A loop proline, flanked by a cysteine and a methionine, marks the site on this target, a sulfurtransferase of the TusA family. The rest of the site is helical and mixes nonpolar side chains with charged ones.

Target sequence: MIDDTLDCTGLMCPMPIVKLAKKMKEMESGKVLELVADDVGSKEDVPAWCNRTGNELVDQKEEGGKFIYYVKKK

Starting antibody Fv: VH: QVQLQESGPGLVKPSETLSLTCAVSGHSISSRGDWGWIRQPPGRGLEWIGSIDDRGITNTNPSLKSRATISVDTSKNQFSLKLNSVTAADTAVYYCARMSPRGYGIPYWGQGTLVTVSS VL: DIQLTQSPSFLSASVGDRVTIICRASQGISVRLAWYQQKPGKAPKLLIYAAILEQSGVPSRFSGSGSGTEFTLTISSLQPEDFATYYCQQDYNGIWTFGQGTKVEIK

Structure prediction before any mutation:
Amino acid sequence: MIDDTLDCTGLMCPMPIVKLAKKMKEMESGKVLELVADDVGSKEDVPAWCNRTGNELVDQKEEGGKFIYYVKKK
Amino acid sequence: QVQLQESGPGLVKPSETLSLTCAVSGHSISSRGDWGWIRQPPGRGLEWIGSIDDRGITNTNPSLKSRATISVDTSKNQFSLKLNSVTAADTAVYYCARMSPRGYGIPYWGQGTLVTVSS
Amino acid sequence: DIQLTQSPSFLSASVGDRVTIICRASQGISVRLAWYQQKPGKAPKLLIYAAILEQSGVPSRFSGSGSGTEFTLTISSLQPEDFATYYCQQDYNGIWTFGQGTKVEIK
């Protein structure tokens, strides 16, 4: 289940990660955020950020030139 | 946990080559990552020398590009700096580090080693 | 090269004070800026990355703000262990540069 969505299309690294971090501060533990980005750098940055912070990247996919990440708040 | 340790001669004569090695433990250098060198003259600020990524591609401070060579030895899990034609201005504490480009900073530093350039 | 200029270069403050350090970039660098603390005889320690994000294990009294050309590091209530020199750093164009440093002395 997806509890919220964050649209970062049009933003270059590291702005998607900045917005991800701010949004995660608002979210309750165990909730899942859908993050949508179109900067290819996000493919490296989102997993690295999750690993650094202990939040879980539960899935990712690519659709229509976009990169979609599902991040679970620890 | 990633640990970095500098090694090399602490004294180098003018006009010779400064040569340092950084041993990496807790992480494979052949894995994805950027590895670099930063120096600090005594009582002065920090200067980035350069970096090398897991593919062997280097990026070097333009002010040092003609003299600095950074290389990697994956079999020893080490990376190295050679700085040619040193002068007293190259006296500094030299740090090896794991770099995180695109604004993520430098999360892991070695303890630093002082290299003095003197006759 | 993108130059980073810190202000002030030196400051003296009491325990409990709010301390503010400014870093100005010679051109826009988005949020590609980091802050470090360095104590004498030690390697720098990363405090803030991406201008505003706190590195793991950094006390909550440290915060960063700014984008573009002006950035601020704030220590909300200065502690005795915060005596150190602070540096900003950018890598916007792949060339890494540091500010000249701000030395913070505790009265």

All structures and binding outcomes here come from computation, not measurement. Antibody residues are marked HC (heavy chain) or LC (light chain) and numbered sequentially along each chain; unmarked residues belong to the target. Each step alters the parent sequence, meaning the best design so far, and is compared with it.

## Step 1

HC P101, in CDR-H3, has no steady contact with the target. What does HC P101N do?

Predicted binding is about the same, and the change is not kept. The asparagine finds no partner either, and a salt bridge from HC R32 to E44 disappears at no evident cost.

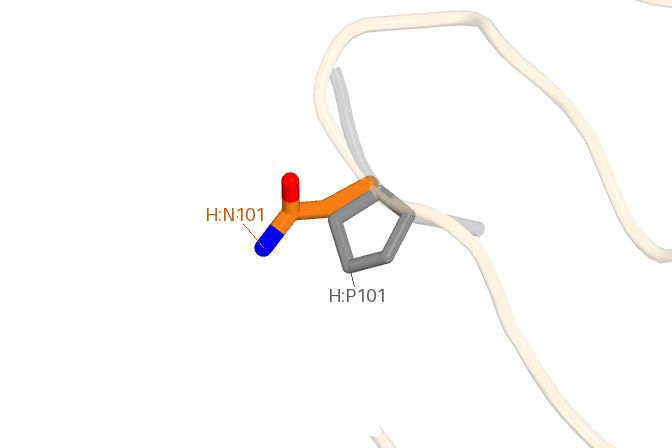
HC P101N, with no target residue near enough to draw; close-ups show old side chains in gray, new ones in orange and target residues in blue. These views use one predicted model apiece and draw its polar contacts as dashes; the text follows the consensus of the predictions, so the two can differ.

## Step 2

HC Y104 packs against P14 and D45 and hydrogen-bonds to D45, while LC R32 lies against P14 and hydrogen-bonds to the C13 backbone. How do HC Y104F and LC R32Y fare alongside HC D34T and LC I29V, at two positions without steady contacts?

The combination ranks worse and is dropped. It cannot be placed reliably on the target, so contacts cannot show which change is responsible.

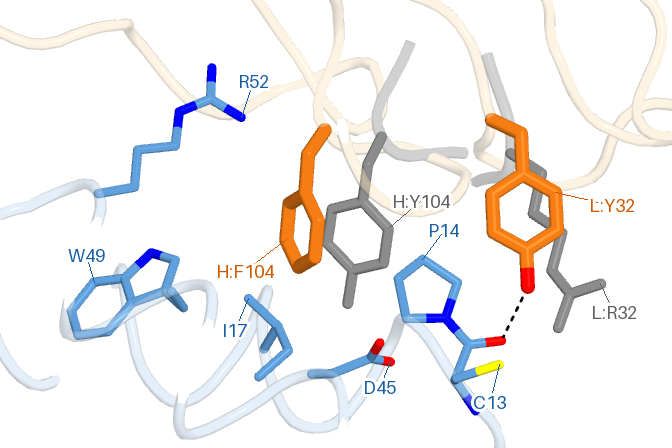
HC Y104F and LC R32Y near C13, P14 and D45.

## Step 3

LC R32 contacts C13 and P14, and LC L53 grazes I17 and A21. What follows from LC R32E with LC L53G?

Predicted binding is far weaker, and no dependable binding arrangement emerges. Glutamate cannot donate arginine's hydrogen bond, and glycine may loosen CDR-L2; either could contribute.

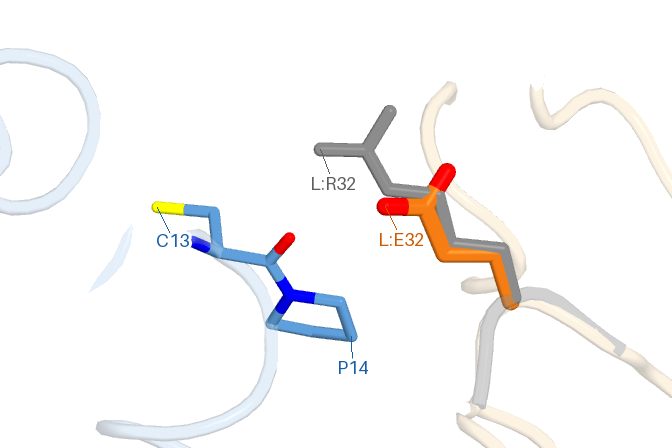
LC R32E, overlaid on the parent's pose, beside C13 and P14.

## Step 4

HC R102 forms a salt bridge with D45. Does HC R102K matter?

The variant ranks about level, so the parent sequence stays. Lysine rests against C13 instead of pairing with D45, suggesting that this bridge is replaceable.

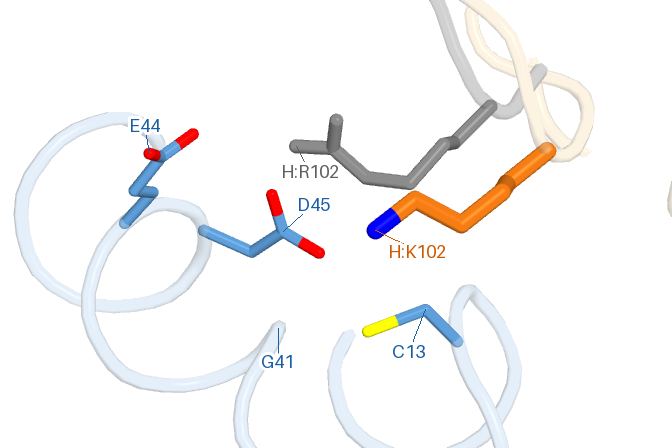
HC R102K with C13, G41, E44 and D45.

## Step 5

HC Y104 sits against P14 and D45, hydrogen-bonding to the latter. What does HC Y104F do alone?

It is predicted to strengthen binding and enters the parent sequence. Phenylalanine gives up the D45 hydrogen bond but keeps the packing, reaches I17 and makes a backbone hydrogen bond to R52. Elsewhere, HC R102 packs against D45 and LC E54 forms a salt bridge with K25. Without its hydroxyl, the ring probably settles better against the nonpolar P14 and I17.

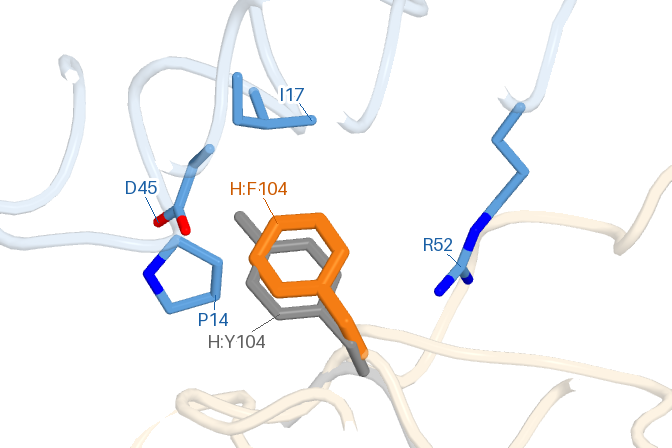
HC Y104F among P14, I17, D45 and R52.

## Step 6

HC F104 now touches P14, I17, D45 and R52, and LC R32 still meets C13 and P14. How does HC F104W with LC R32Y compare?

The pair is computed to be highly unfavorable and yields no trustworthy pose. Tryptophan may be too bulky, although LC R32Y, also present in step 2, could be responsible.

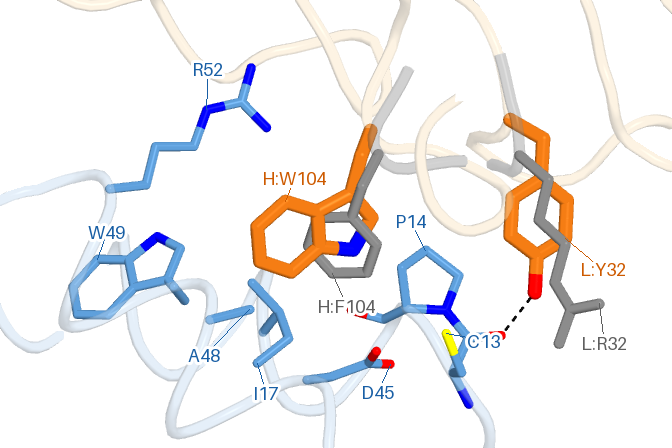
HC F104W and LC R32Y near C13, P14, I17 and W49.

## Step 7

What happens when HC F104D replaces the ring lying against P14, I17 and D45?

The design ranks far worse, with its placement uncertain. Aspartate likely sacrifices nonpolar packing while bringing a negative charge close to D45.

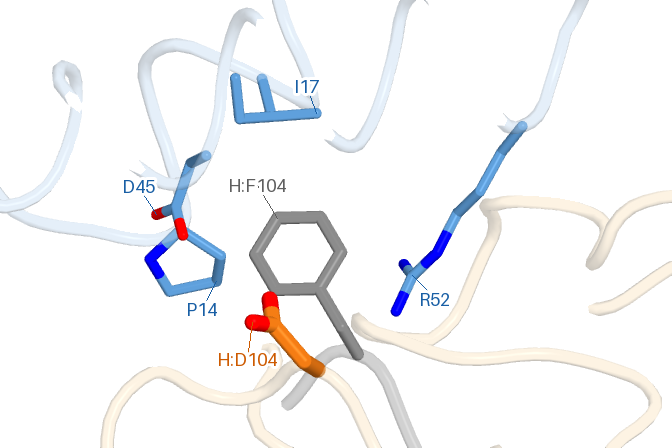
HC F104D with P14, I17, D45 and R52.

## Step 8

HC R102 pairs with E44 and D45, and HC F104 covers P14 and I17. The framework residue LC Y49 contacts W49 and R52, while LC S56 brushes R52. What comes of combining HC R102G, HC F104H, LC Y49R and LC S56N?

Together they are predicted to weaken binding greatly, and no reliable complex results. A more polar ring beside I17 or a positive charge beside R52 might be at fault, but neither is isolated.

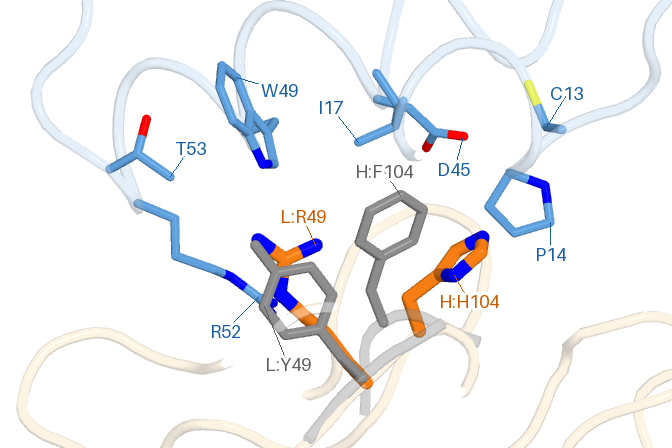
HC F104H and LC Y49R, overlaid on the parent's pose, near P14, I17, W49 and R52.

## Step 9

HC R32 forms a salt bridge with E44, HC P101 has no steady partner, LC I52 packs against V18, and LC Q55 skims R52. What is the effect of HC R32G, HC P101N, LC I52E and LC Q55E?

Predicted binding is stronger, and all four are carried forward. LC E52 keeps the V18 contact and adds a salt bridge to K22, while LC E55 forms one with R52. HC G32 lets go of E44, HC N101 just reaches it, and HC P107 now packs against R52. Matching the target's positive charges plausibly explains the gain, though this step cannot apportion credit.

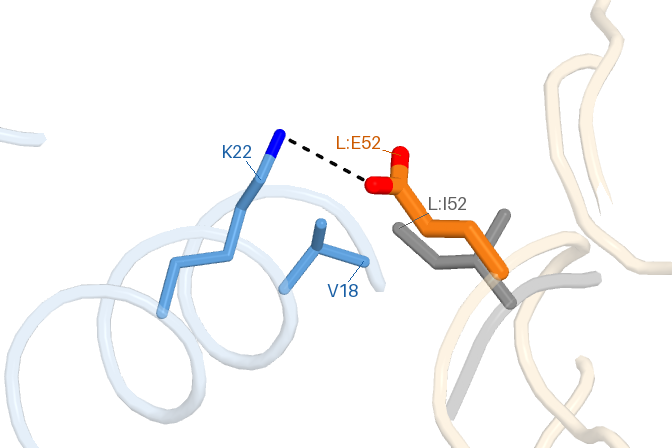
LC I52E beside V18 and K22.

## Step 10

HC D54, in CDR-H2, makes no lasting target contact. How does HC D54H rank?

It ranks much the same and is not adopted. Histidine also stays out of the interface, which probably explains the indifference.

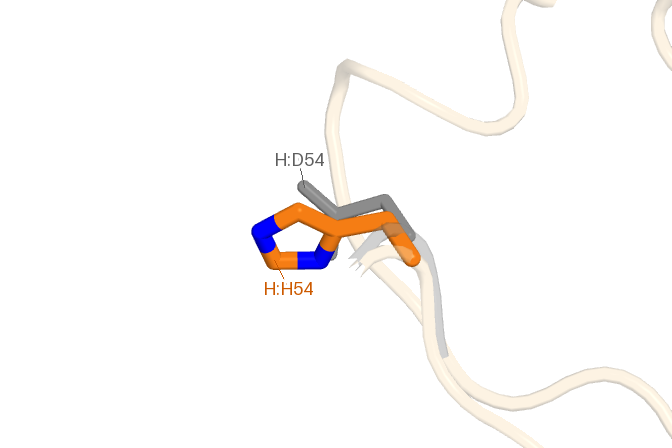
HC D54H, with no target residue close enough to show.

## Step 11

HC R102 touches C13 and forms salt bridges with E44 and D45; LC R32 hydrogen-bonds to C13 and lies against P14. What do HC R102P and LC R32K do together?

The pair is computed to be favorable and joins the parent sequence. HC P102 only grazes P14, and LC K32 keeps the P14 packing without the C13 bond. LC A50 eases off P14, but new hydrogen bonds link HC S100 to R52 and HC N101 to D45. Proline may shape CDR-H3 so that its neighbors engage, although the lysine could also contribute.

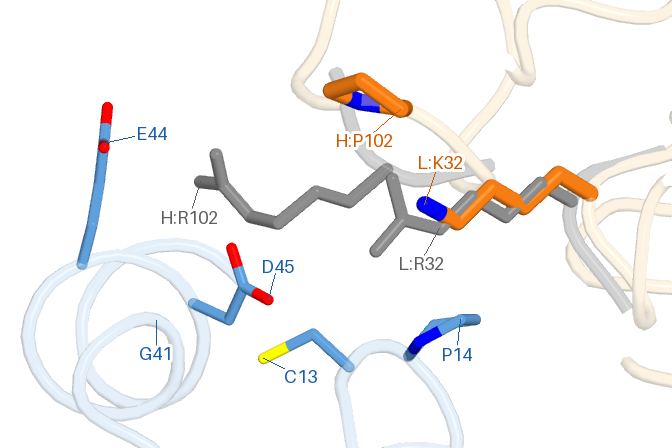
HC R102P and LC R32K with C13, P14, E44 and D45.

## Step 12

HC F104 contacts P14, I17, D45 and R52, LC K32 touches P14, and LC E52 and LC E55 pair with K22 and R52, respectively. What if HC F104Y, LC K32R, LC E52I and LC E55Q restore the starting residues?

Predicted binding becomes much weaker. The original hydrogen bonds to D45 and C13 return, but the ring's I17 contact and both salt bridges vanish. HC S100 and HC P107 release R52, and LC Y49 shifts its hydrogen bond from W49 to R52. The recovered bonds apparently cannot offset these losses.

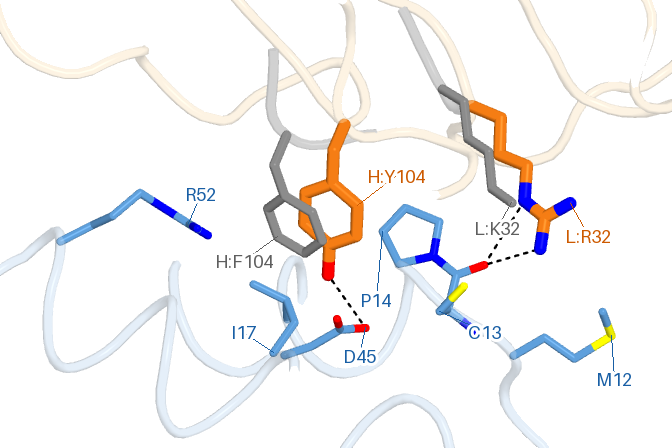
HC F104Y and LC K32R near C13, P14, I17 and D45.

## Step 13

LC E55 has a salt bridge to R52. What does LC E55Q do by itself?

It ranks worse, so glutamate stays. Glutamine still hydrogen-bonds to R52, and HC F104 gains contact with W49. Because glutamine and glutamate are similar in size, the negative charge is probably what helps here.

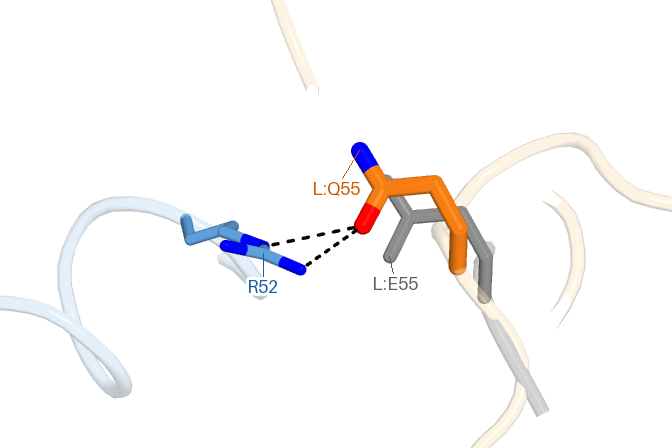
LC E55Q beside R52.

## Step 14

HC P107 rests against R52, and LC Y49 both packs against and hydrogen-bonds to W49. How do HC P107D and LC Y49L fare?

They are computed to be strongly unfavorable, leaving no convincing pose. Although aspartate could in principle pair with R52, losing the proline's shape or the aromatic ring may matter more.

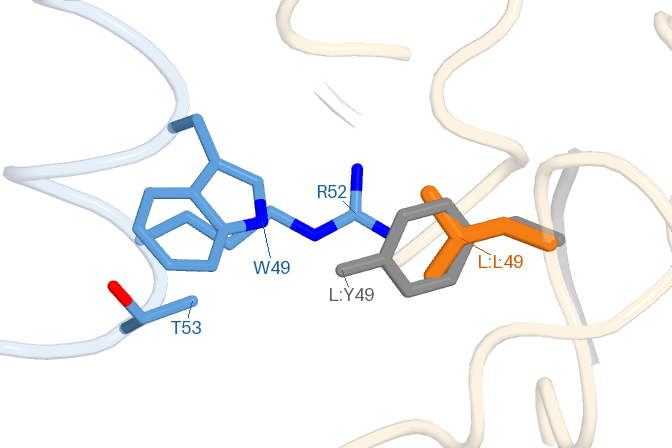
LC Y49L, overlaid on the parent's pose, with W49, R52 and T53.

## Step 15

LC Y49 engages W49, and LC E54 pairs with K25. What results from LC Y49E with LC E54D?

This variant ranks far worse. LC E49 gains a salt bridge to R52 but abandons W49, and the shorter LC D54 scarcely reaches K25. HC S100 and HC F104 lose their hydrogen bonds to R52, and LC E52 leaves V18. A new charge pair seems a poor trade for so much surrounding contact.

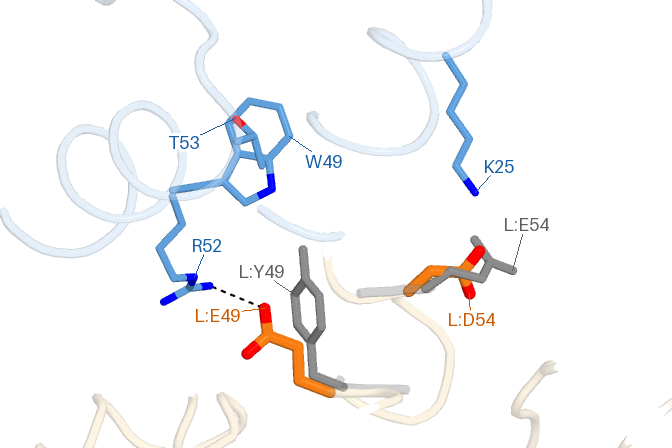
LC Y49E and LC E54D with K25, W49 and R52.

## Step 16

LC A50 lightly touches P14 and V18. What does LC A50P do?

It is predicted to weaken binding sharply. There is no reliable pose to explain why, but proline may distort CDR-L2, which carries the glutamates facing the target.

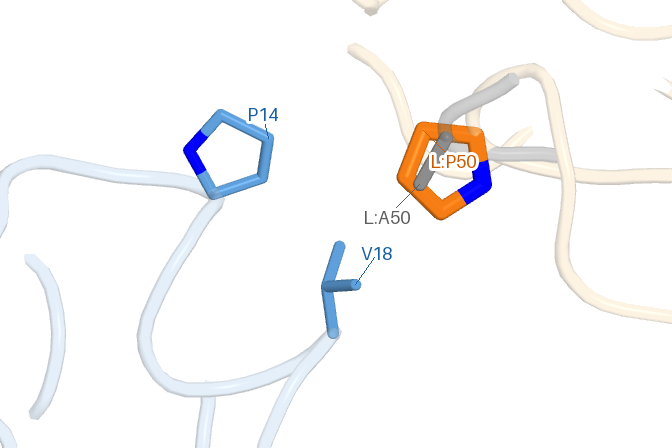
LC A50P beside P14 and V18.

## Step 17

HC F104 packs against P14, I17 and D45 and bonds to R52 through its backbone, while LC Y49 hydrogen-bonds to W49. What happens with HC F104Y and LC Y49F?

Predicted binding is far weaker. HC Y104 keeps the packing and hydrogen-bonds to D45, but both it and HC S100 lose their bonds to R52. LC F49 lies against R52 instead of W49. Step 5 suggests that the added hydroxyl bears some blame; the removed one is not tested alone.

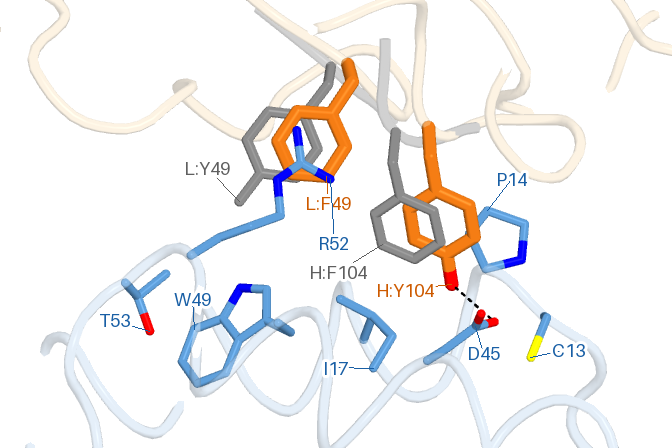
HC F104Y and LC Y49F near P14, D45, W49 and R52.

## What the predictions favor

The best design comes from step 11 and ranks far better than the start, with moderate confidence in its modelled interface. It carries HC R32G, HC P101N, HC R102P, HC Y104F, LC R32K, LC I52E and LC Q55E.

Final sequence: VH: QVQLQESGPGLVKPSETLSLTCAVSGHSISSGGDWGWIRQPPGRGLEWIGSIDDRGITNTNPSLKSRATISVDTSKNQFSLKLNSVTAADTAVYYCARMSNPGFGIPYWGQGTLVTVSS VL: DIQLTQSPSFLSASVGDRVTIICRASQGISVKLAWYQQKPGKAPKLLIYAAELEESGVPSRFSGSGSGTEFTLTISSLQPEDFATYYCQQDYNGIWTFGQGTKVEIK

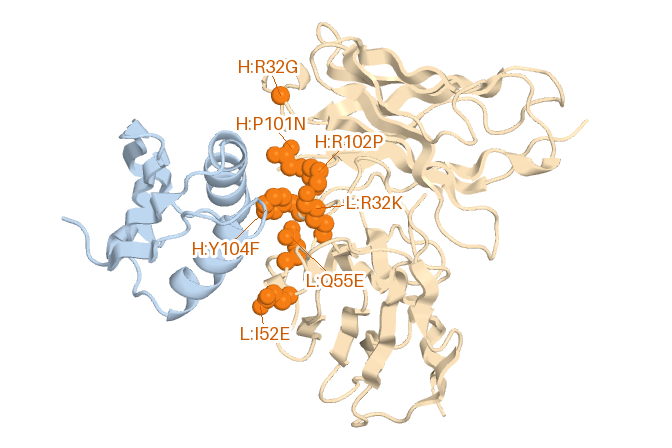
The final complex, with the target pale blue, the binder pale orange and side chains that differ from the start as orange spheres.

The predictions favor nonpolar cover for P14 and the adjoining helix: phenylalanine at HC 104 against P14 and I17, supported by LC V31 on P14 and M15, LC K32 on P14, and LC L53 on V18 and A21. They also favor glutamates at LC 52, LC 54 and LC 55, facing K22, K25 and R52, with the clearest evidence for LC E55. Tyrosine at LC 49 offers W49 both a ring and a hydrogen bond. In CDR-H3, HC S100 and HC P107 hold R52, while neutral, polar HC N101 serves E44 and D45 without a salt bridge.

The changes to avoid are tyrosine or aspartate at HC 104, proline at LC 50 and loss of the charge at LC 55. Replacing LC Y49 or HC P107, shortening LC E54, or placing tryptophan or histidine at HC 104 or tyrosine or glutamate at LC 32 is also computed to be unfavorable, though these appear only in combination with other changes.